# Shaping an antibody Fv against a Citrobacter LuxR-related regulator

The starting design is an antibody Fv that sits against a LuxR C-terminal-related transcriptional regulator from Citrobacter, mainly through its heavy-chain loops. All structures and outcomes here are model predictions rather than experimental results.

Target sequence: MISDSDSVCNFCTQRYFSPQQYNILVRMFNGQTVNDIARKLMLSKSTVYSHKYNFMNRYKLKTTYELYLFWMLLDKCICEKC

Starting design: VH: EVQLVESGGGLVQPGGSLRLSCAASGFSIEYSFMHWVRQAPGKGLEWVGWILSLVGSTDYADSVKGRFTISADTSKNTAYLQMNSLRAEDTAVYYCAREKSKKLYWGQGTLVTVSS VL: DIQMTQSPSSLSASVGDRVTITCRASQDVSYNLAWYQQKPGKAPKLLIYSASSLESGVPSRFSGSGSGTDFTLTISSLQPEDFATYYCQQSDPLSWTFGQGTKVEIK

This is the structural model for those sequences.
């Protein structure tokens, strides 16, 4: 019932994402385009792609699907009380 | 109770192969980074590599790339370290470790001796 | 690879002494630094994570400080059970590395 992922996963977010990486990925997986994300965060499109690519390289994620699966770990609040 | 039990260590000749097992209980390895770390006798700790089974991603230390492979069988909740082309400098106690929010929690280790 | 250099490699101390161990990273690792204690024949045990956060169940005489490249583990009043080898570990980037260890021995 209490599925407040923000309250449980804030600590885990700080462990795996920078704040900017989190802002980009949350928007991306809520269906926003790179153009929309760049505009809303006042970033260039190349900067948005660089944050995504750097994150994927850090965790050896080869596809956007693998990135989505990793994202779903955090979204499900699998992070135990940190 | 979270437990990690390494097994499969032993004596092997240079150039040989060995497979280590890390049986986990108390949590699912599918949703955690699992690491291998080794310690040569009288020496420090050296990270070997990790696996995240959910996505199928792995990474390795340069010293073992191309020779060692980490895998997992999530139905048995067991991680594996396949070691090929073994060298004398691979002699060590091998630990598996669970990552929980970038903190490592360790098993008790299994000894691998590479010697003629 | 990021290299982690500990100082000293060993030290001798008496029960009750204040002990300070340092760890230097070859690159900025921010706060991604942990300290582990290892006793002979045993697996390492986590003491400090995120440079300064004390792991549950670890005595408050252990403390950590630092960020970036320079980190310190302090034992404020050494106890008999604290004679062990201590390792720093960086966890950012993912190619994790350990310091070479600091052996704390009884004087």
């Amino acid at each position: 019932m209490i599925s407040d992922s923000d309250s449980v996963c804030n600590f885990c977010t700080q462990r795996y994402f920078s704040p900017q990486q989190y802002n980009i990925l949350v928007r991306m997986f809520n269906g926003q385009t790179v153009n929309d994300i760049a505009r809303k965060l006042m970033l260039s499109k190349s900067t948005v792609y660089s944050h995504k690519y750097n994150f994927m390289n850090r965790y050896k994620l080869k596809t956007t699907y693998e990135l989505y699966l990793f994202w779903m770990l955090l979204d499900k609040c699998i992070c135990e009380k940190c | 109770e979270v437990q990690l039990v390494e097994s499969g260590g032993g004596l092997v000749q240079p150039g040989g192969s060995l497979r280590l097992s890390c049986a986990a209980s108390g949590f699912s390895i599918e949703y955690s980074f699992m690491h291998w770390v080794r310690q040569a006798p009288g020496k420090g700790l050296e990270w070997v590599g990790w696996i995240l089974s959910l996505v199928g991603s792995t990474d390795y230390a340069d010293s073992v790339k191309g020779r060692f492979t980490i895998s997992a069988d999530t139905s048995k909740n067991t991680a594996y370290l396949q070691m090929n082309s073994l060298r004398a400098e691979d002699t060590a106690v091998y630990y598996c470790a669970r990552e929980k929010s970038k903190k490592l929690y360790w098993g008790q280790g299994t000894l691998v001796t590479v010697s003629s | 690879d990021i290299q982690m250099t500990q100082s000293p490699s060993s030290l001798s101390a008496s029960v009750g002494d204040r002990v300070t161990i340092t760890c230097r990273a070859s690159q900025d690792v921010s706060y991604n630094l942990a300290w582990y204690q290892q006793k002979p024949g045993k697996a390492p045990k986590l003491l400090i994570y995120s440079a300064s956060s004390l792991e549950s169940g670890v005595p408050s005489r252990f403390s950590g400080s630092g960020s970036g490249t320079d980190f310190t583990l302090t034992i404020s009043s050494l106890q008999p059970e604290d004679f062990a080898t201590y390792y720093c570990q960086q966890s950012d980037p993912l190619s994790w590395t350990f310091g070479q260890g600091t052996k704390v021995e009884i004087k």

Numbering is sequential along each chain. Heavy Tyr31, Phe33, Leu52, Leu54 and Val55 cover a largely hydrophobic helical surface that includes target Tyr16, Tyr59, Leu69, Phe70 and Leu73. Heavy Trp50 lies against target Tyr59 and Lys60, while CDR-H3 hydrogen-bonds to target Arg15 and Tyr16. The light chain reaches target Arg15, Arg58 and Tyr59.

Each round is compared with the parent sequence, the best design up to that point.

## Round 1

Heavy R98S with heavy S101V ranks lower, and the parent stays. Heavy Arg98 has no persistent target contact, while heavy Ser101 bonds to target Arg15 through its backbone. The variant cannot be placed reliably. Either substitution might disturb the shape of CDR-H3, but their effects cannot be separated.

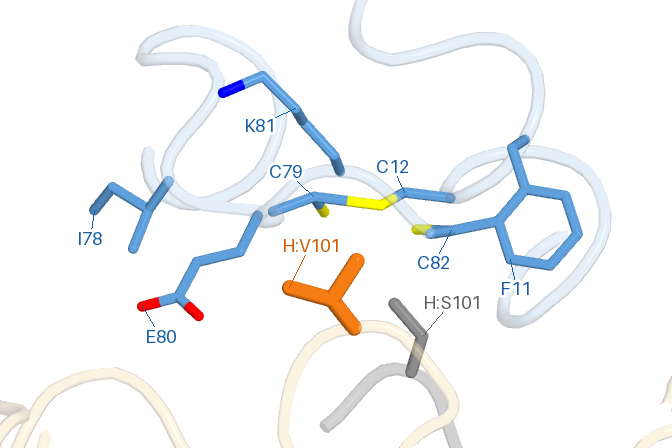
Heavy S101V laid onto the parent's pose near target Phe11, Cys12 and Glu80, with the old side chain gray, the new one orange and target residues blue. Dashes in these pictures mark polar contacts in a single prediction; the description keeps to bonds found in a majority of the models.

## Round 2

With heavy F33S, predicted affinity falls, so phenylalanine stays. This CDR-H1 ring nestles among target Tyr16, Tyr59 and Phe70, whereas the serine variant has no dependable pose. A small hydroxyl side chain probably leaves that aromatic cluster unfilled.

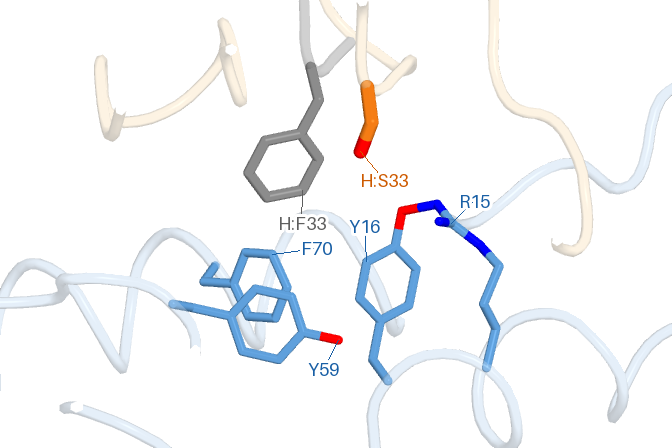
Heavy F33S with target Tyr16, Tyr59 and Phe70.

## Round 3

Heavy D59Y together with light L94N ranks far lower and is dropped. In the parent, heavy Asp59 rests against target Lys60, and light Leu94 against target Arg58 and Tyr59. The variant's placement is uncertain. Losing an acid beside a lysine could matter, but neither substitution can be singled out.

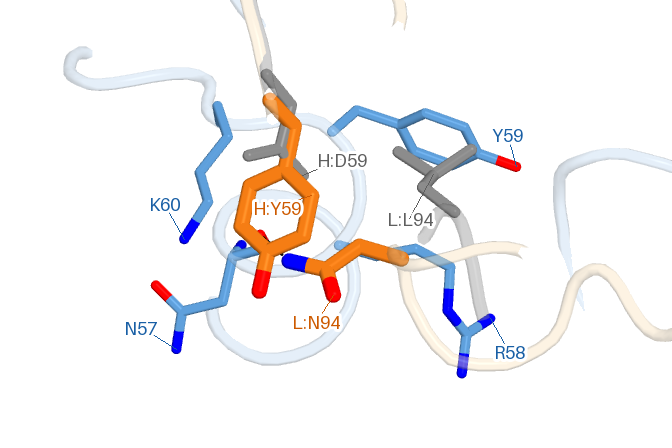
Heavy D59Y and light L94N with target Arg58, Tyr59 and Lys60.

## Round 4

Heavy L52F is expected to be a weaker binder, so leucine remains. In CDR-H2 it fits against target Phe70 and Leu73, and with phenylalanine no convincing pose emerges. Both side chains are hydrophobic, which suggests that the larger, flatter ring is the wrong shape.

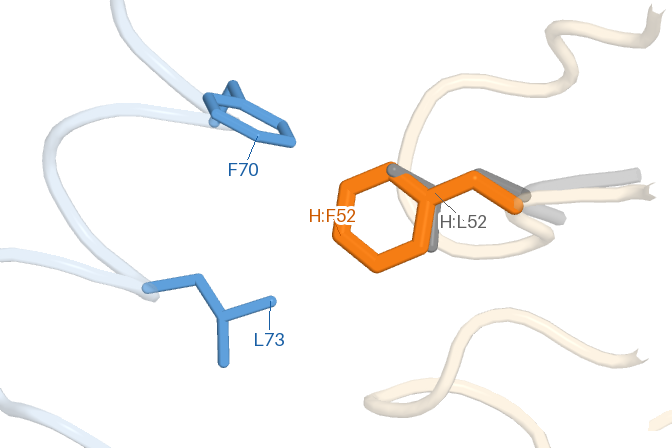
Heavy L52F with target Phe70 and Leu73.

## Round 5

Predicted affinity falls sharply with heavy W50D, which is discarded. The tryptophan in CDR-H2 lays a broad face against target Tyr59 and Lys60; the aspartate variant has no trustworthy placement. Any attraction to the lysine apparently cannot repay the lost surface.

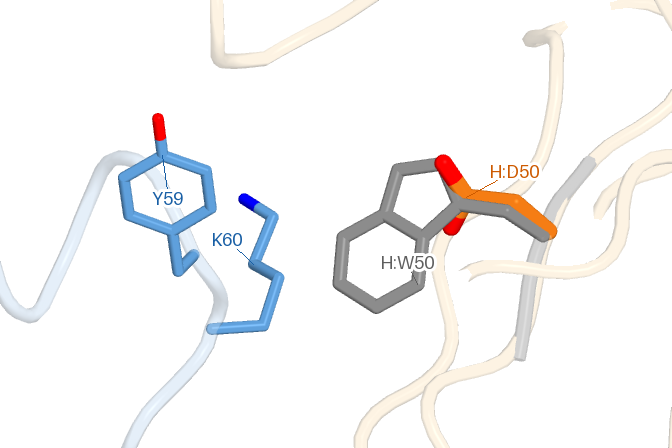
Heavy W50D laid onto the parent's pose, with target Tyr59 and Lys60.

## Round 6

Heavy W50I also ranks far lower and is set aside. Isoleucine keeps the position hydrophobic, yet the binding mode is again unresolved. Covering target Tyr59 and Lys60 seems to take more than a compact, branched hydrocarbon.

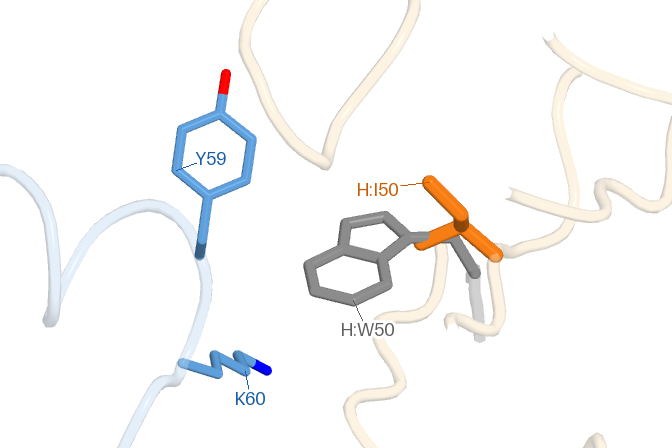
Heavy W50I with target Tyr59 and Lys60.

## Round 7

Heavy S57G is expected to hurt, and serine is retained. It hydrogen-bonds to the backbone of target Tyr59 and touches target Lys60. The glycine variant, whose pose is uncertain, lacks the hydroxyl and may also loosen CDR-H2.

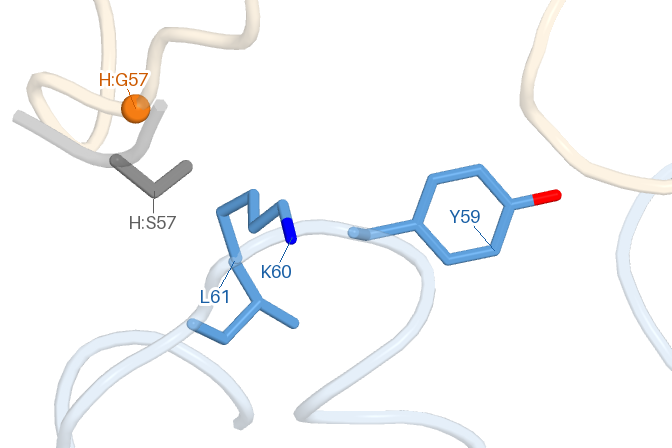
Heavy S57G with target Tyr59, Lys60 and Leu61.

## Round 8

Light D92R ranks lower, leaving the parent unchanged. The aspartate in CDR-L3 forms a salt bridge with target Arg58. The variant has no reliable pose, plausibly because reversing the charge turns attraction into repulsion.

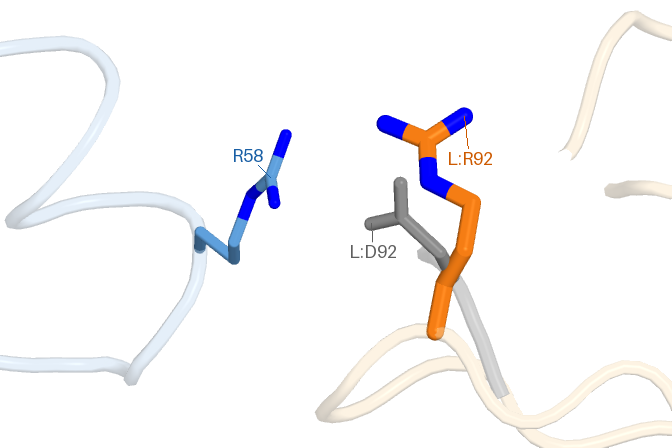
Light D92R laid onto the parent's pose, with target Arg58.

## Round 9

With light L94S, predicted affinity rises, and this becomes the parent sequence. Leucine lies against target Arg58 and Tyr59. Serine gives up the tyrosine, stays against the arginine and adds a hydrogen bond to its backbone. A short polar group seems well placed here; asparagine, tried only alongside heavy D59Y, offers no clean comparison.

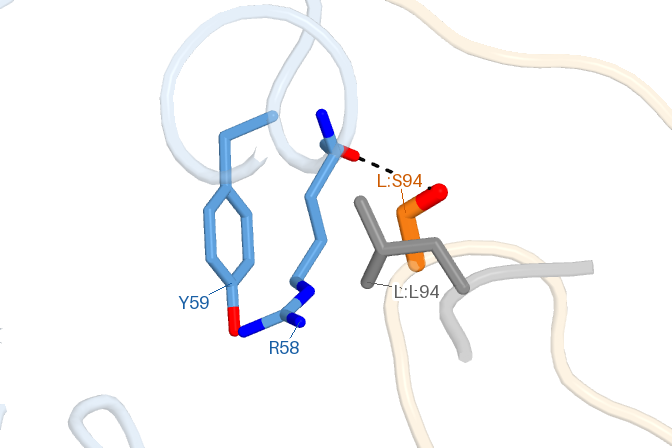
Light L94S with target Arg58 and Tyr59.

## Round 10

Heavy S32A ranks about the same and is not carried forward. In CDR-H1, serine only grazes target Phe11, and alanine brushes target Asn10 and Phe11. Hydrogen bonds appear elsewhere, from heavy Arg98 to the backbone of target Asp6 and from heavy Lys102 to target Tyr59, without improving the ranking.

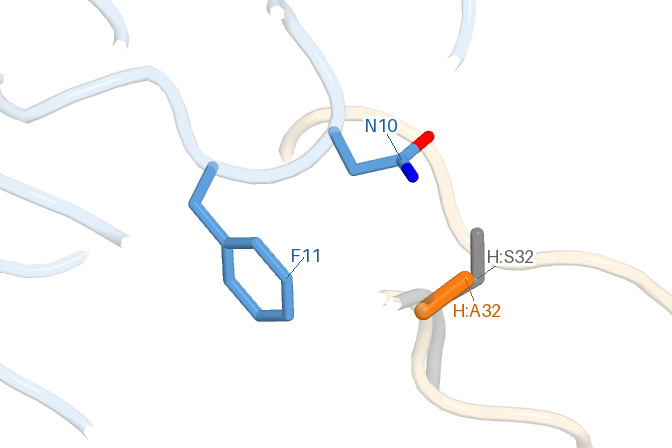
Heavy S32A with target Asn10 and Phe11.

## Round 11

Heavy V55Y with heavy S101Q is expected to be a much weaker binder, and both are dropped. Heavy Val55 tucks against target Leu61, Glu66 and Leu69. In the current parent, heavy Ser101 bonds to the backbone of target Asn10 and Cys12. The variant cannot be positioned with confidence. Both replacements are larger, so either might crowd its site.

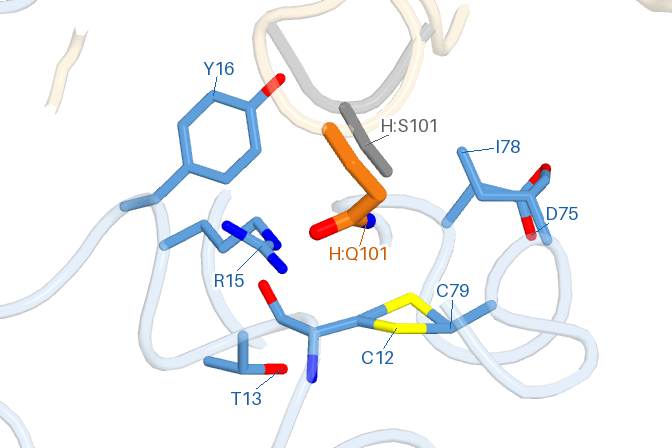
Heavy S101Q with target Cys12, Arg15 and Tyr16.

## Round 12

Heavy Y31T leaves predicted affinity essentially unchanged, so the parent stands. Tyrosine contacts target Ile2 and Leu73, while threonine keeps only the leucine. The pose shifts: light Ser50 meets target Phe11, and light Ser94 loses its bond to the backbone of target Arg58. The ring appears dispensable, though the movement complicates that reading.

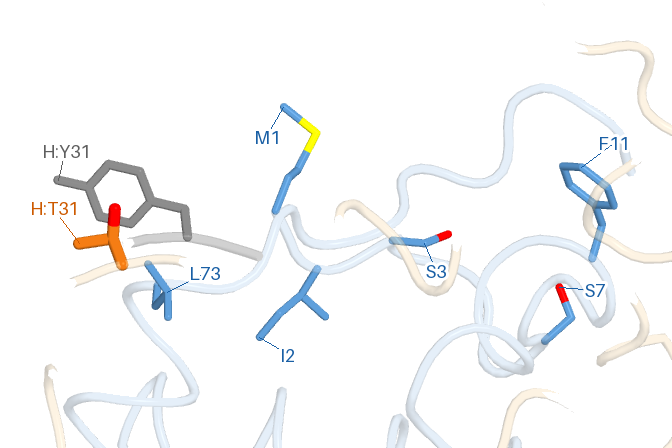
Heavy Y31T with target Ile2, Phe11 and Leu73.

## Round 13

Heavy W50Y ranks far lower, and tryptophan stays. Tyrosine is aromatic, but the variant still finds no credible pose in place of the contacts with target Tyr59 and Lys60. Taken with aspartate and isoleucine, this points to the size and shape of the indole itself.

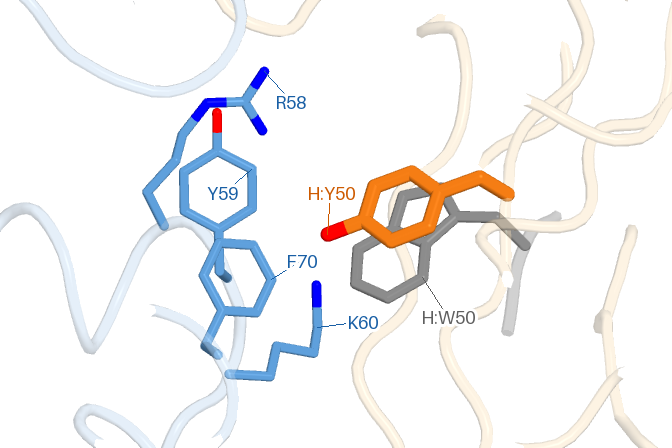
Heavy W50Y with target Arg58, Tyr59 and Lys60.

## Round 14

Heavy K103R with light P93G is expected to help, and both enter the parent sequence. Neither lysine nor arginine at heavy 103 holds a steady target contact at this stage. Light Pro93 only skims target Tyr59, whereas glycine bonds through its backbone to target Arg58, as light Ser91 and Asp92 now do too. Glycine may let CDR-L3 turn its carbonyls toward the arginine, but the gain belongs to the pair.

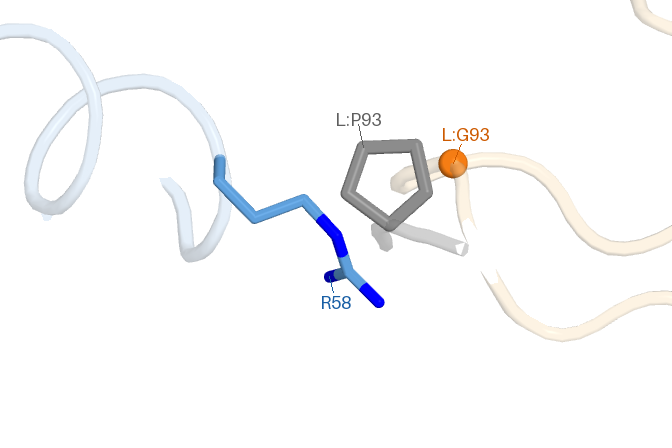
Light P93G with target Arg58.

## Round 15

Heavy Y31N ranks higher and is carried forward. Tyrosine touches target Leu73 and bonds through its backbone to target Asn10; asparagine keeps just the leucine contact. Meanwhile, heavy Lys100 comes against target Asn10, and heavy Ser101 gains a bond to the backbone of target Cys9 while losing its own backbone bond to target Arg15. The benefit may be indirect, since the local contacts do not explain why asparagine helps when threonine, in an earlier parent, does not.

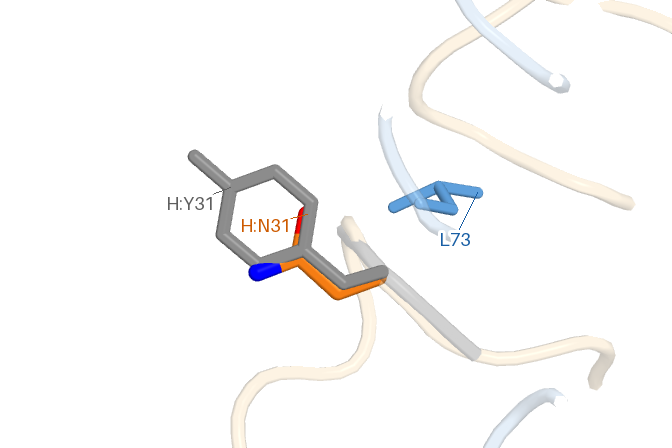
Heavy Y31N with target Leu73.

## Round 16

Predicted affinity falls steeply with heavy K102Y, so lysine is kept. It lies along target Arg15 and Tyr16, bonding to the arginine's backbone and, through its own backbone, to the tyrosine. It also sits near the like charge of target Arg58. The variant removes that charge but has no reliable pose, suggesting that the lysine's reach and hydrogen bonding outweigh any repulsion.

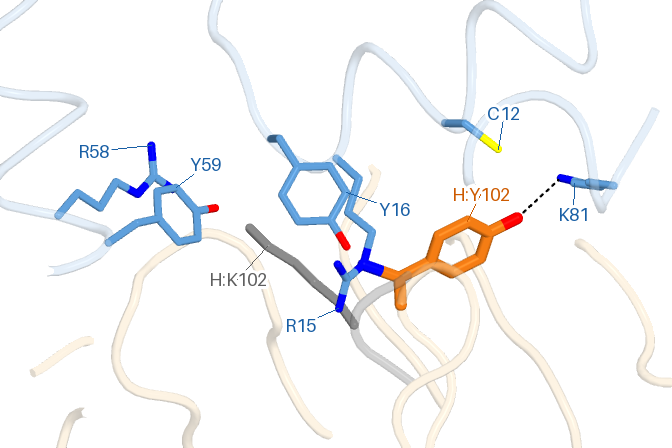
Heavy K102Y with target Arg15, Tyr16 and Arg58.

## Round 17

Heavy S57A with heavy K102Y ranks far lower and is not adopted. Alanine removes the hydroxyl that bonds to the backbone of target Tyr59, and tyrosine again replaces the lysine beside target Arg15 and Tyr16. The pose is unresolved. Heavy K102Y alone already carries a large predicted penalty, so the alanine's share is unknown.

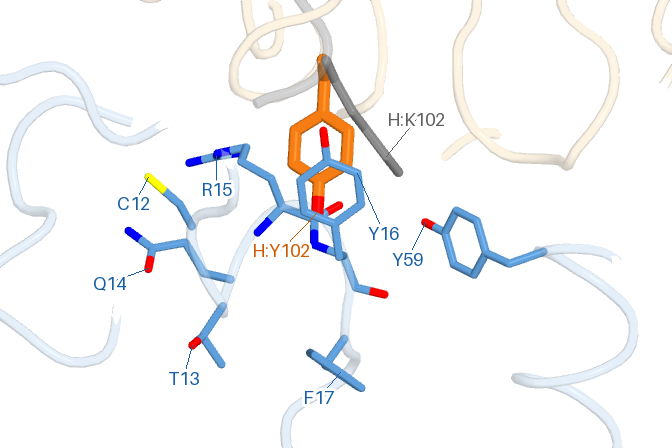
Heavy K102Y laid onto the parent's pose, with target Arg15, Tyr16 and Tyr59.

## What this target wants from a binder

The best design is the parent established in round 15, carrying heavy Y31N and K103R with light P93G and L94S. It ranks far higher than the start, and its predicted interface is moderately confident.

Final design: VH: EVQLVESGGGLVQPGGSLRLSCAASGFSIENSFMHWVRQAPGKGLEWVGWILSLVGSTDYADSVKGRFTISADTSKNTAYLQMNSLRAEDTAVYYCAREKSKRLYWGQGTLVTVSS VL: DIQMTQSPSSLSASVGDRVTITCRASQDVSYNLAWYQQKPGKAPKLLIYSASSLESGVPSRFSGSGSGTDFTLTISSLQPEDFATYYCQQSDGSSWTFGQGTKVEIK

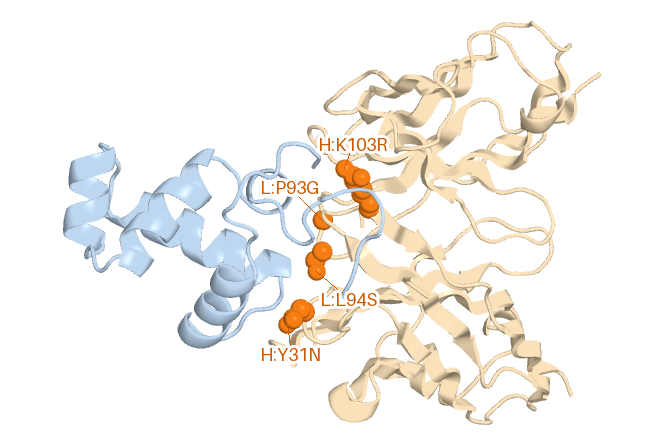
The final complex, with the target pale blue, the binder pale orange and side chains that differ from the start as orange spheres.

The predictions favor a closely fitted hydrophobic center: tryptophan at heavy 50 against target Tyr59 and Lys60, phenylalanine at heavy 33 in the aromatic cluster, and leucine at heavy 52 against target Phe70 and Leu73. Heavy Leu54 and Val55 extend this surface, though neither is tested alone. At its edge, heavy 31 is better served by asparagine than tyrosine.

Around that center, they favor polar groups that reach the target's backbone: heavy Ser57 to target Tyr59, heavy Lys102 to target Arg15, and light Ser94 to target Arg58. In the final model, heavy Ser101 also engages the loop from target Cys9 to Cys12, heavy Glu99 bonds to target Tyr16, and heavy Arg103 reaches target Val8 and Lys81. Target Arg58 is held by the backbone of light 91 to 93, with glycine at 93 favored in combination with heavy Arg103.

The predictions argue against replacing heavy Trp50, shrinking heavy Phe33, enlarging heavy Leu52, stripping heavy Ser57 to glycine, putting tyrosine at heavy 102, or facing target Arg58 with a positive charge at light 92.